Researcher: A methionine sits on a helix beside the exposed strand edges of our target, an IclR-ED domain-containing protein from an unclassified Streptomyces. A 68-residue minibinder is designed against that site.

Target: MSIPVGSRFPAYATAMGRVLLSGLDEDAFRAYLERVDLQPLTGHTVRDIEQLRAIITAAREERHCVADRELNQSLRAVAVPVHDRSGVPIAAADIAAGTGTRTLDELRAMVPHLRQCATGIETDLRLVSGP

Starting binder: RPPPPPVYRVYVLTPDGRARRRRVSSPSPLDDDDGGFPVRFARLAPDDDVVIDDADELAAAARRRALR

Co-folded model of the target and the binder:
Amino acid sequence: MSIPVGSRFPAYATAMGRVLLSGLDEDAFRAYLERVDLQPLTGHTVRDIEQLRAIITAAREERHCVADRELNQSLRAVAVPVHDRSGVPIAAADIAAGTGTRTLDELRAMVPHLRQCATGIETDLRLVSGP
Amino acid sequence: RPPPPPVYRVYVLTPDGRARRRRVSSPSPLDDDDGGFPVRFARLAPDDDVVIDDADELAAAARRRALR
């Protein structure tokens, strides 16, 4: 499975997008929910704005999000935030697997390890950014 | 003679939780080389898409931001 640099996906349908949306301030998040069109990319894609709101609110609290077959029928992913110096999510880090290769629980079990990878990037960014 | 292809650094996360940086000649290394998961990075674009990026580009962007 290959997702090259520069690829673009709707934020609402991806674990990475949901993590990034969870970093919006209240007004920006409300405005996003008012404008988003939840195209059903698969039979599993979130269809309801209130369901999406709940997913993103949970992602903010938990600092990770999963997406199971929402972008593509054969794809699972888990994502965590990468924060800048001020604690604002500026990026998301993810891993993905085919649905025939890994269970959702196996991907969830990787969250602490993915967090460590993201923390390493955050540390590098703080060193580059200076004091 | 054409220039060498770009070299990308990607993080690969193994099922036992180890993370390594690898240099590869393609933006999406094969994840079944050693059973690991390539870690991908994304940012939120103004049009509400996520855009896949890499760790080196994130570090470069942060460096440019700090110099402002």
């Amino acid at each position: 499975m290959s997702i090259p640099v520069g690829s673009r996906f709707p934020a609402y349908a991806t674990a990475m997008g949901r993590v990034l949306l969870s970093g919006l301030d209240e007004d920006a998040f409300r405005a996003y929910l008012e404008r988003v069109d939840l195209q059903p990319l698969t039979g599993h894609t979130v269809r309801d704005i209130e369901q999406l709101r709940a997913i993103i609110t949970a992602a903010r609290e938990e600092r990770h999000c999963v997406a199971d077959r929402e972008l593509n029928q054969s794809l699972r992913a888990v994502a965590v935030p990468v924060h800048d110096r001020s604690g604002v999510p500026i990026a998301a880090a993810d891993i993905a697997a085919g649905t025939g290769t890994r269970t959702l629980d196996e991907l969830r079990a990787m969250v602490p390890h993915l967090r460590q990878c993201a923390t390493g990037i955050e540390t590098d960014l703080r060193l580059v950014s200076g004091p | 003679r054409p220039p060498p292809p770009p070299v990308y650094r990607v993080y690969v996360l193994t099922p036992d939780g180890r993370a390594r940086r690898r240099r590869v000649s393609s933006p999406s290394p094969l994840d079944d080389d050693d059973g690991g998961f390539p870690v991908r990075f994304a940012r939120l674009a103004p049009d509400d898409d996520v855009v896949i990026d890499d760790a080196d580009e994130l570090a470069a962007a942060a460096r440019r931001r700090a110099l402002r």

Modeller: That is target Met16. All structures and binding outcomes here are computed, and none is measured.

Researcher: The first design mutates the binder with P27H and D53E. Both old residues only graze target Val5. How does it rank against the starting parent sequence?

Modeller: They look equivalent in the predictions, so the parent stays. His27 makes no lasting contact and Glu53 still grazes Val5, suggesting that these loop side chains contribute little.

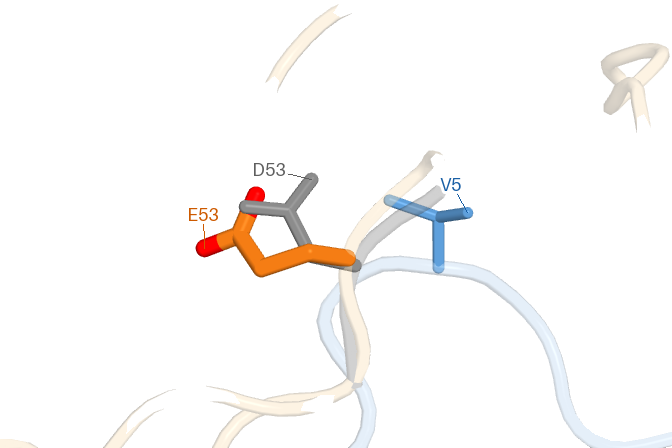
D53E near target Val5, with the old side chain gray, the new one orange and target residues blue. Only one of the repeated predictions is pictured each time, with dashes for its possible hydrogen bonds; the text counts only contacts that most of the models share.

Researcher: Take L13K and I52S. Leu13 packs against target Ile95, Met110, His113 and Leu114; Ile52 against a patch including Ile3, Phe9 and Met16. Weaker or stronger?

Modeller: Far weaker, by prediction, with no reliable placement of the binder. Polar side chains probably suit these oily patches poorly, though either mutation could be responsible.

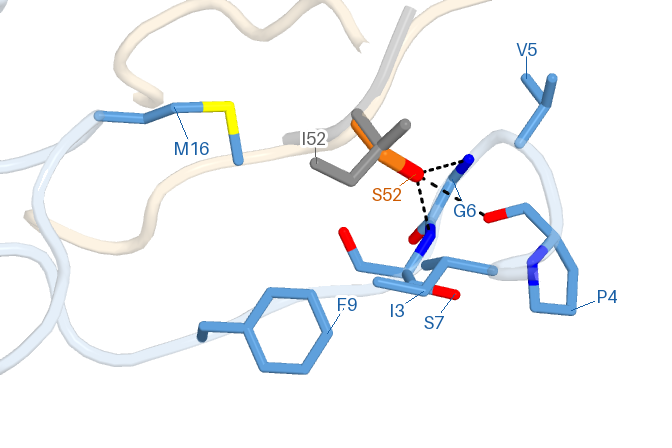
I52S beside target Ile3, Phe9 and Met16.

Researcher: With F37H and P38I, Phe37 starts against target Ile95, Arg102 and Met110, while Pro38 brushes Asp94 and Ile95. A better or worse binder?

Modeller: A better predicted binder, and the new parent. His37 keeps the packing and hydrogen-bonds to Arg102; Ile38 remains peripheral. Binder Ser28 and Leu30 gain backbone bonds to target Ile3 and Met1, so a changed loop shape may also help.

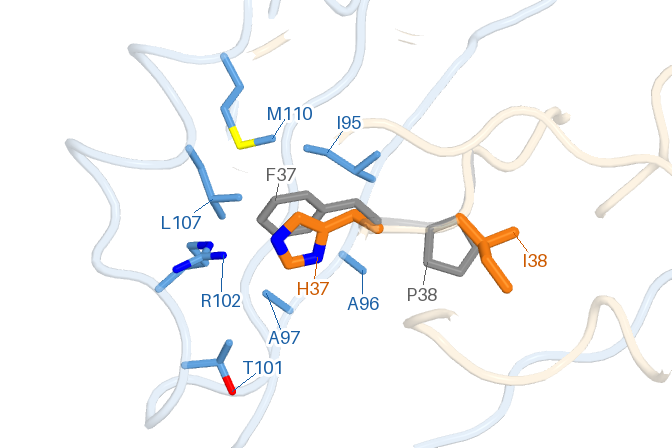
F37H and P38I near target Ile95, Arg102 and Met110.

Researcher: Now I38P and V50I. Ile38 skims target Asp94 and Ile95; Val50, on a strand, lies against Phe9, Ala11 and Met16. Does this beat the parent?

Modeller: No, it is modelled as poorer. Ile50 adds target Thr14, but the backbone bonds from binder Ser28 and Leu30 disappear. Proline may reshape the loop unfavorably, though its effect isn't isolated.

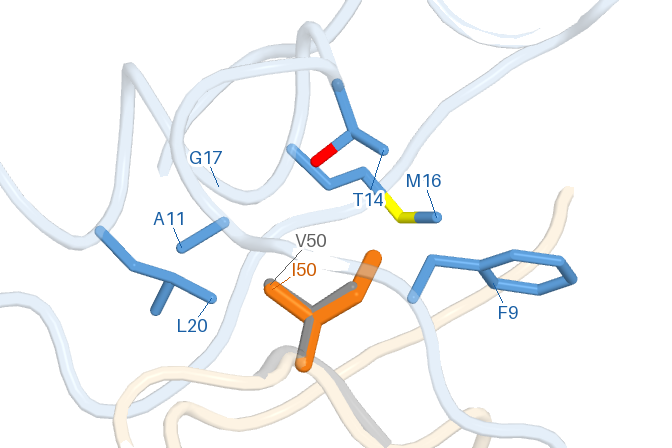
V50I among target Phe9, Ala11, Thr14 and Met16.

Researcher: Consider L13Y, E57Y, L58I and A66N. Leu13 occupies its oily patch, Glu57 has no stable contact, Leu58 meets target Ala91 and Leu125, and Ala66 grazes Ser129. Is affinity enhanced?

Modeller: No, predicted affinity is diminished. Tyr13 hydrogen-bonds to target His113 but loses Leu114, Ile58 loses Leu125, and Tyr57 and Asn66 hold nothing steadily. Lost packing plausibly outweighs the new bond.

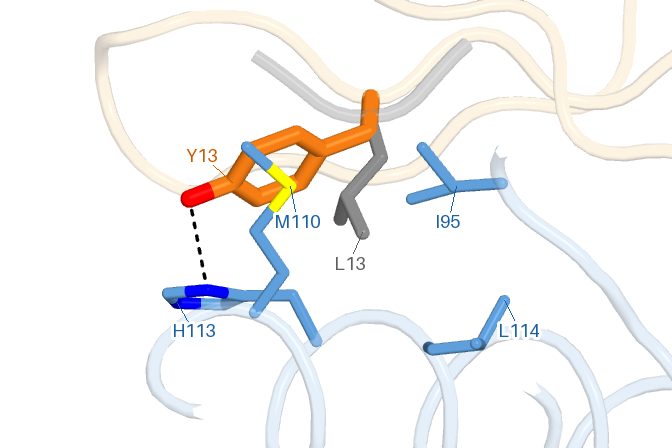
L13Y beside target Ile95, Met110, His113 and Leu114.

Researcher: What about H37T, V39I, R40S and L44K? His37 bonds to target Arg102, Val39 touches Leu114, Arg40 touches Ile3, and Leu44 touches Leu20. Should this bind worse?

Modeller: Yes, the prediction is far worse. Thr37 retains only target Ile95, Ser40 loses Ile3, and Lys44 approaches the like-charged Arg35, while Ile39 keeps valine's contacts. Reduced packing and repulsion probably combine.

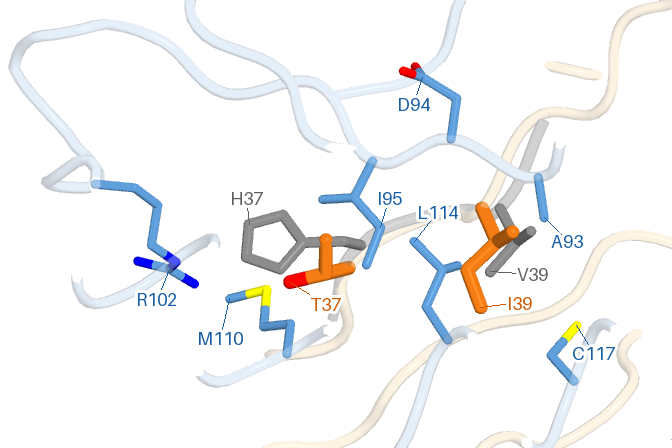
V39I and H37T near target Ile95, Arg102 and Leu114.

Researcher: L13F comes with R63K. Leu13's partners include target Leu114, and Arg63 rests on Val128. Which binds more strongly, variant or parent?

Modeller: The parent, in the models. Lys63 keeps Val128, while Phe13 trades Leu114 for Cys117. Tyrosine also lost Leu114, suggesting that a flat ring fits here less well than leucine.

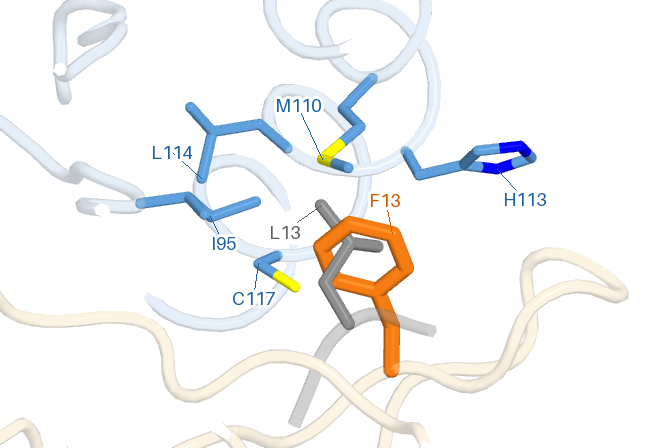
L13F near target His113, Leu114 and Cys117.

Researcher: In A42L with D53L, Ala42 sits against target Met16, its backbone paired with Ala92, and Asp53 grazes Val5. Stronger or weaker?

Modeller: Much weaker, as computed. Both leucines keep those contacts, but binder Ile52 loses Met16 and His37 loses its bond to target Arg102. Extra bulk at position 42 may displace the binder.

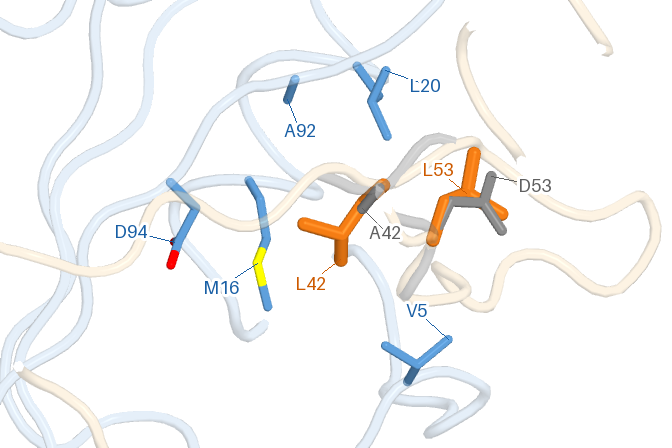
A42L and D53L near target Val5, Met16 and Ala92.

Researcher: Next come L13T, R43A, A62L and R65H. Leu13 covers its patch, Arg43 brushes target Leu20 and Ile90, Ala62 meets Leu125, and Arg65 forms a salt bridge with Asp84. Better or worse?

Modeller: A far worse predicted binder, without a trustworthy docked structure. Less hydrophobic surface at 13, crowding at 62 or losing the salt bridge could each contribute.

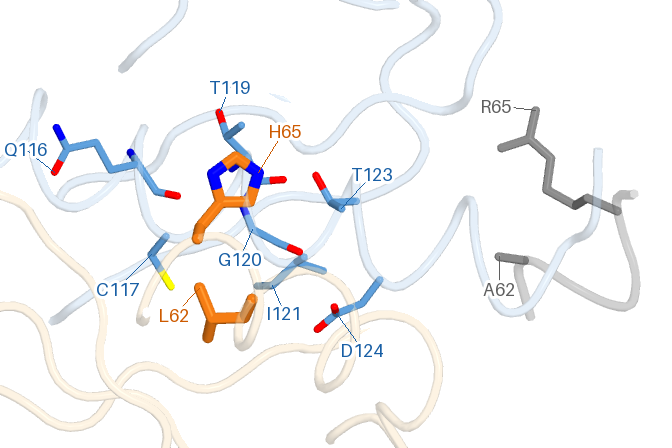
A62L and R65H laid onto the parent's pose, with target Cys117, Ile121 and Asp124.

Researcher: For R40F and D48G, Arg40 packs and hydrogen-bonds with target Ile3, while Asp48 touches Tyr32 and pairs with Arg35. Is this version better?

Modeller: Yes, it is predicted to be better and becomes the parent. Phe40 keeps the Ile3 packing and a backbone bond to target Asp94; Gly48 keeps only its backbone bond to Ala11. A ring may suit the nonpolar Ile3, and the salt bridge seems dispensable in this combination.

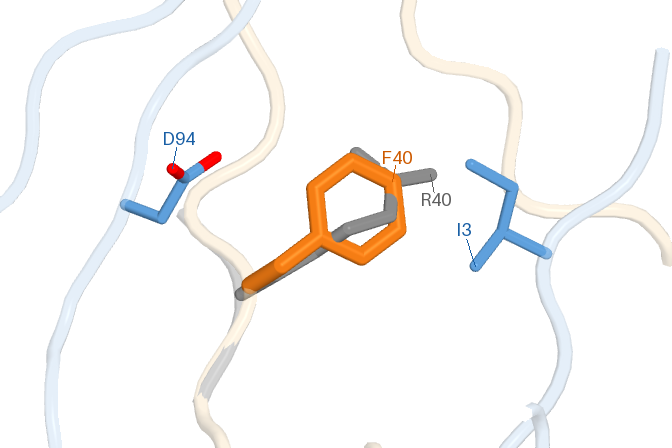
R40F beside target Ile3 and Asp94.

Researcher: Take P27L, L30D, F41T and V50I. Pro27's backbone pairs with target Ile3, Leu30 touches Leu75, Phe41 covers Ala93 and Ile121, and Val50 lies on Phe9. Does affinity rise?

Modeller: Yes, computed affinity is enhanced, and all four carry forward. Asp30 hydrogen-bonds to target Thr101 and the backbones of Ala96 and Gly98, plausibly anchoring the loop. Leu27 keeps its pairing, Thr41 gives up Ile121, and Ile50 reaches Thr14. V50I also appeared in a weaker design, so it cannot simply take the credit.

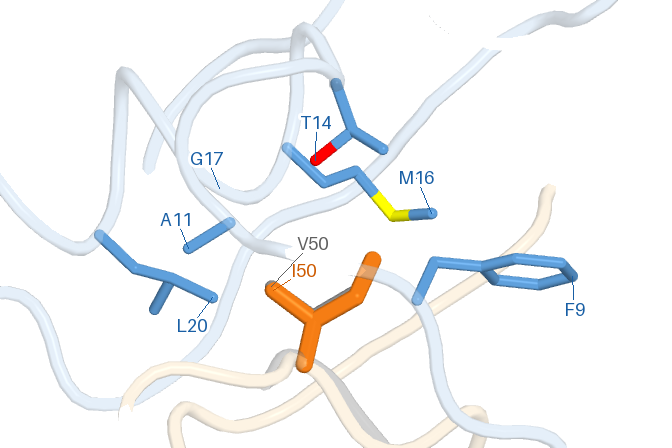
V50I against target Phe9, Thr14 and Met16.

Researcher: With Y11K and G17N, Tyr11 starts against target Ile121, hydrogen-bonded to Asp124, and Gly17 has a backbone bond to Cys117. Should binding suffer?

Modeller: Yes, severely in the predictions, which find no dependable pose. Lysine might complement Asp124 but cannot reproduce the ring's packing, and asparagine may disturb a close backbone approach.

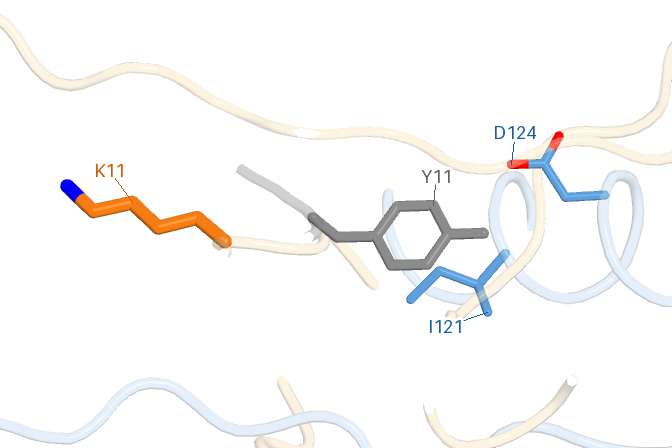
Y11K laid onto the parent's pose, with target Ile121 and Asp124.

Researcher: Rank P29K, F40M, D47N and L58H against the parent. Pro29 and Phe40 both touch target Ile3 and Ala96, Asp47 pairs with Arg8, and Leu58 meets Leu125.

Modeller: The parent is expected to bind far more strongly. Lys29 and Met40 make only backbone bonds, Asn47 loses the salt bridge, and His58 has no lasting contact. The losses probably add up.

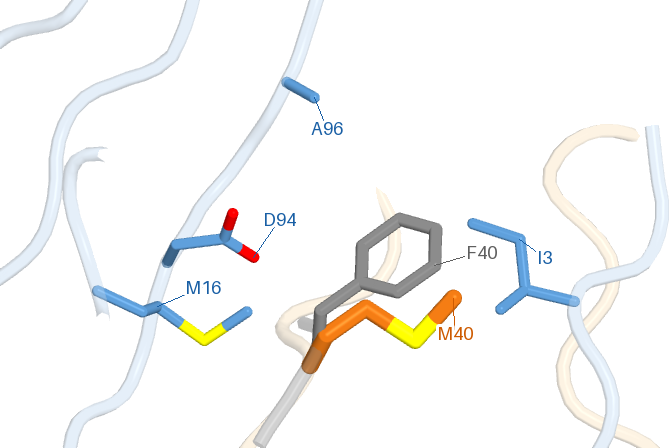
F40M near target Ile3, Met16, Asp94 and Ala96.

Researcher: Now A19E, S28H, R43L and I50H. Ala19 touches target Cys117, Ser28 bonds to Met1, Arg43 skims Ile90, and Ile50 packs against Phe9 and Met16. Weaker or stronger?

Modeller: Predicted to be far weaker. Glu19 keeps Cys117, His28 adds target Ser2, Leu43 reaches Ala91, and His50 hydrogen-bonds to Thr14. Yet binder Asp30 and Phe40 lose interactions with target Ala96. Burying a polar ring may be costly, but the contacts don't settle it.

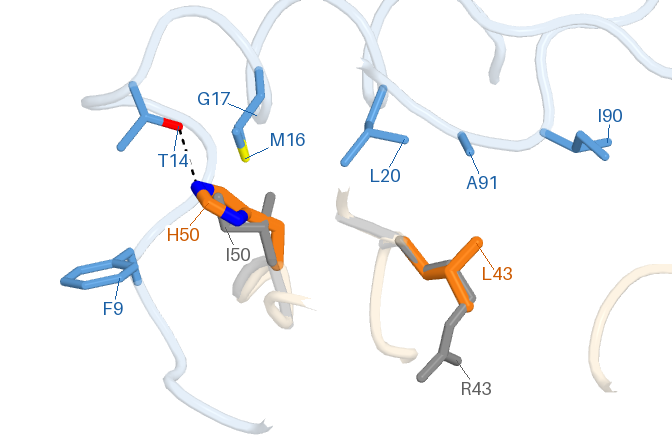
I50H and R43L near target Phe9, Thr14, Met16 and Ala91.

Researcher: F40R and I50V restore starting residues. Phe40 covers target Ile3, Met16 and Ala96, and Ile50's contacts include Thr14 and Met16. A better or worse binder?

Modeller: A worse one, as modelled. Arg40 gains a salt bridge to target Asp94, but all that packing goes, along with several contacts of binder Asp30. Charge pairing seems insufficient compensation.

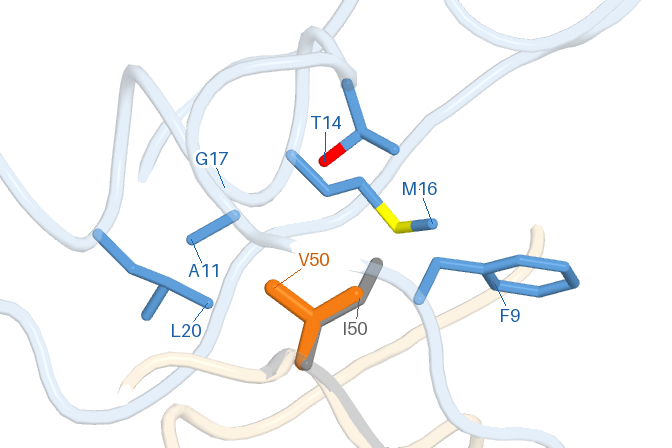
I50V beside target Phe9, Ala11, Thr14 and Met16.

Researcher: Consider A19F, F40K, I50L and A59L. Ala19 meets target Cys117, Phe40 covers Ile3, Met16 and Ala96, Ile50's partners include Ala11, and Ala59 grazes Leu125 and Val128. Is it better than the parent?

Modeller: No, it is predicted to be far poorer. Phe19 and Leu59 gain packing, but Leu50 loses Ala11, and Lys40 pairs with target Asp94 while losing Ile3 and Ala96. Binder Leu27 and Pro29 also lose interactions with Ile3, suggesting a loosened loop.

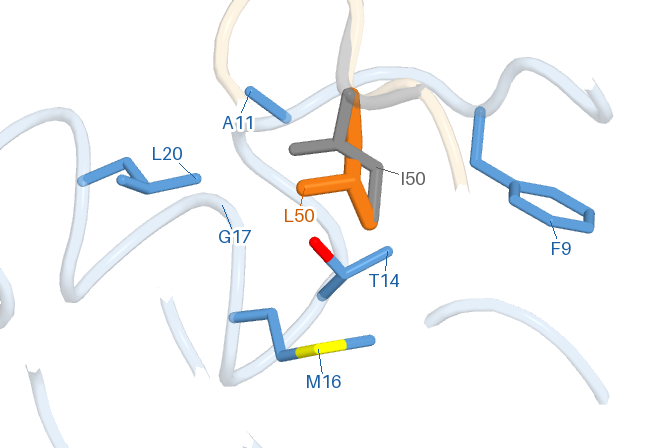
I50L among target Phe9, Ala11, Thr14 and Met16.

Researcher: Which design is best overall?

Modeller: The one carrying P27L, L30D, F37H, P38I, R40F, F41T, D48G and V50I. It has a confident modelled interface and is predicted to bind far better than the start.

Final binder: RPPPPPVYRVYVLTPDGRARRRRVSSLSPDDDDDGGHIVFTARLAPDGDIVIDDADELAAAARRRALR

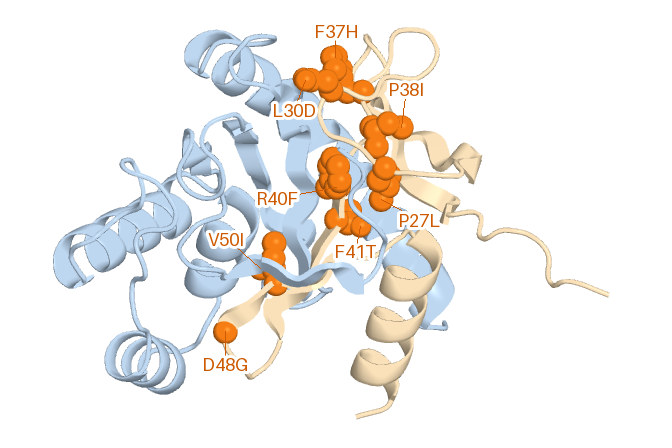
The final complex, target pale blue and binder pale orange, with side chains differing from the start as orange spheres.

Researcher: What does this target want from a binder?

Modeller: The predictions favor binder strands paired with two target edges: positions 40 and 42 with Asp94 and Ala92, and 48, 50 and 52 with the stretch from Gly6 to Ala11. Around target Met16 and Phe9, they favor aromatic Phe40, small Ala42 and branched, nonpolar Ile50 and Ile52. Binder Leu13 and Tyr11 cover the helical face, while Asp30 and His37 supply hydrogen bonds to target Thr101 and Arg102.

Mutations came in groups, so individual preferences are inferences. The models argue against rings or polar residues at 13, bulk at 42, positive charge near target Arg35, and trading the packing at 40 for a salt bridge.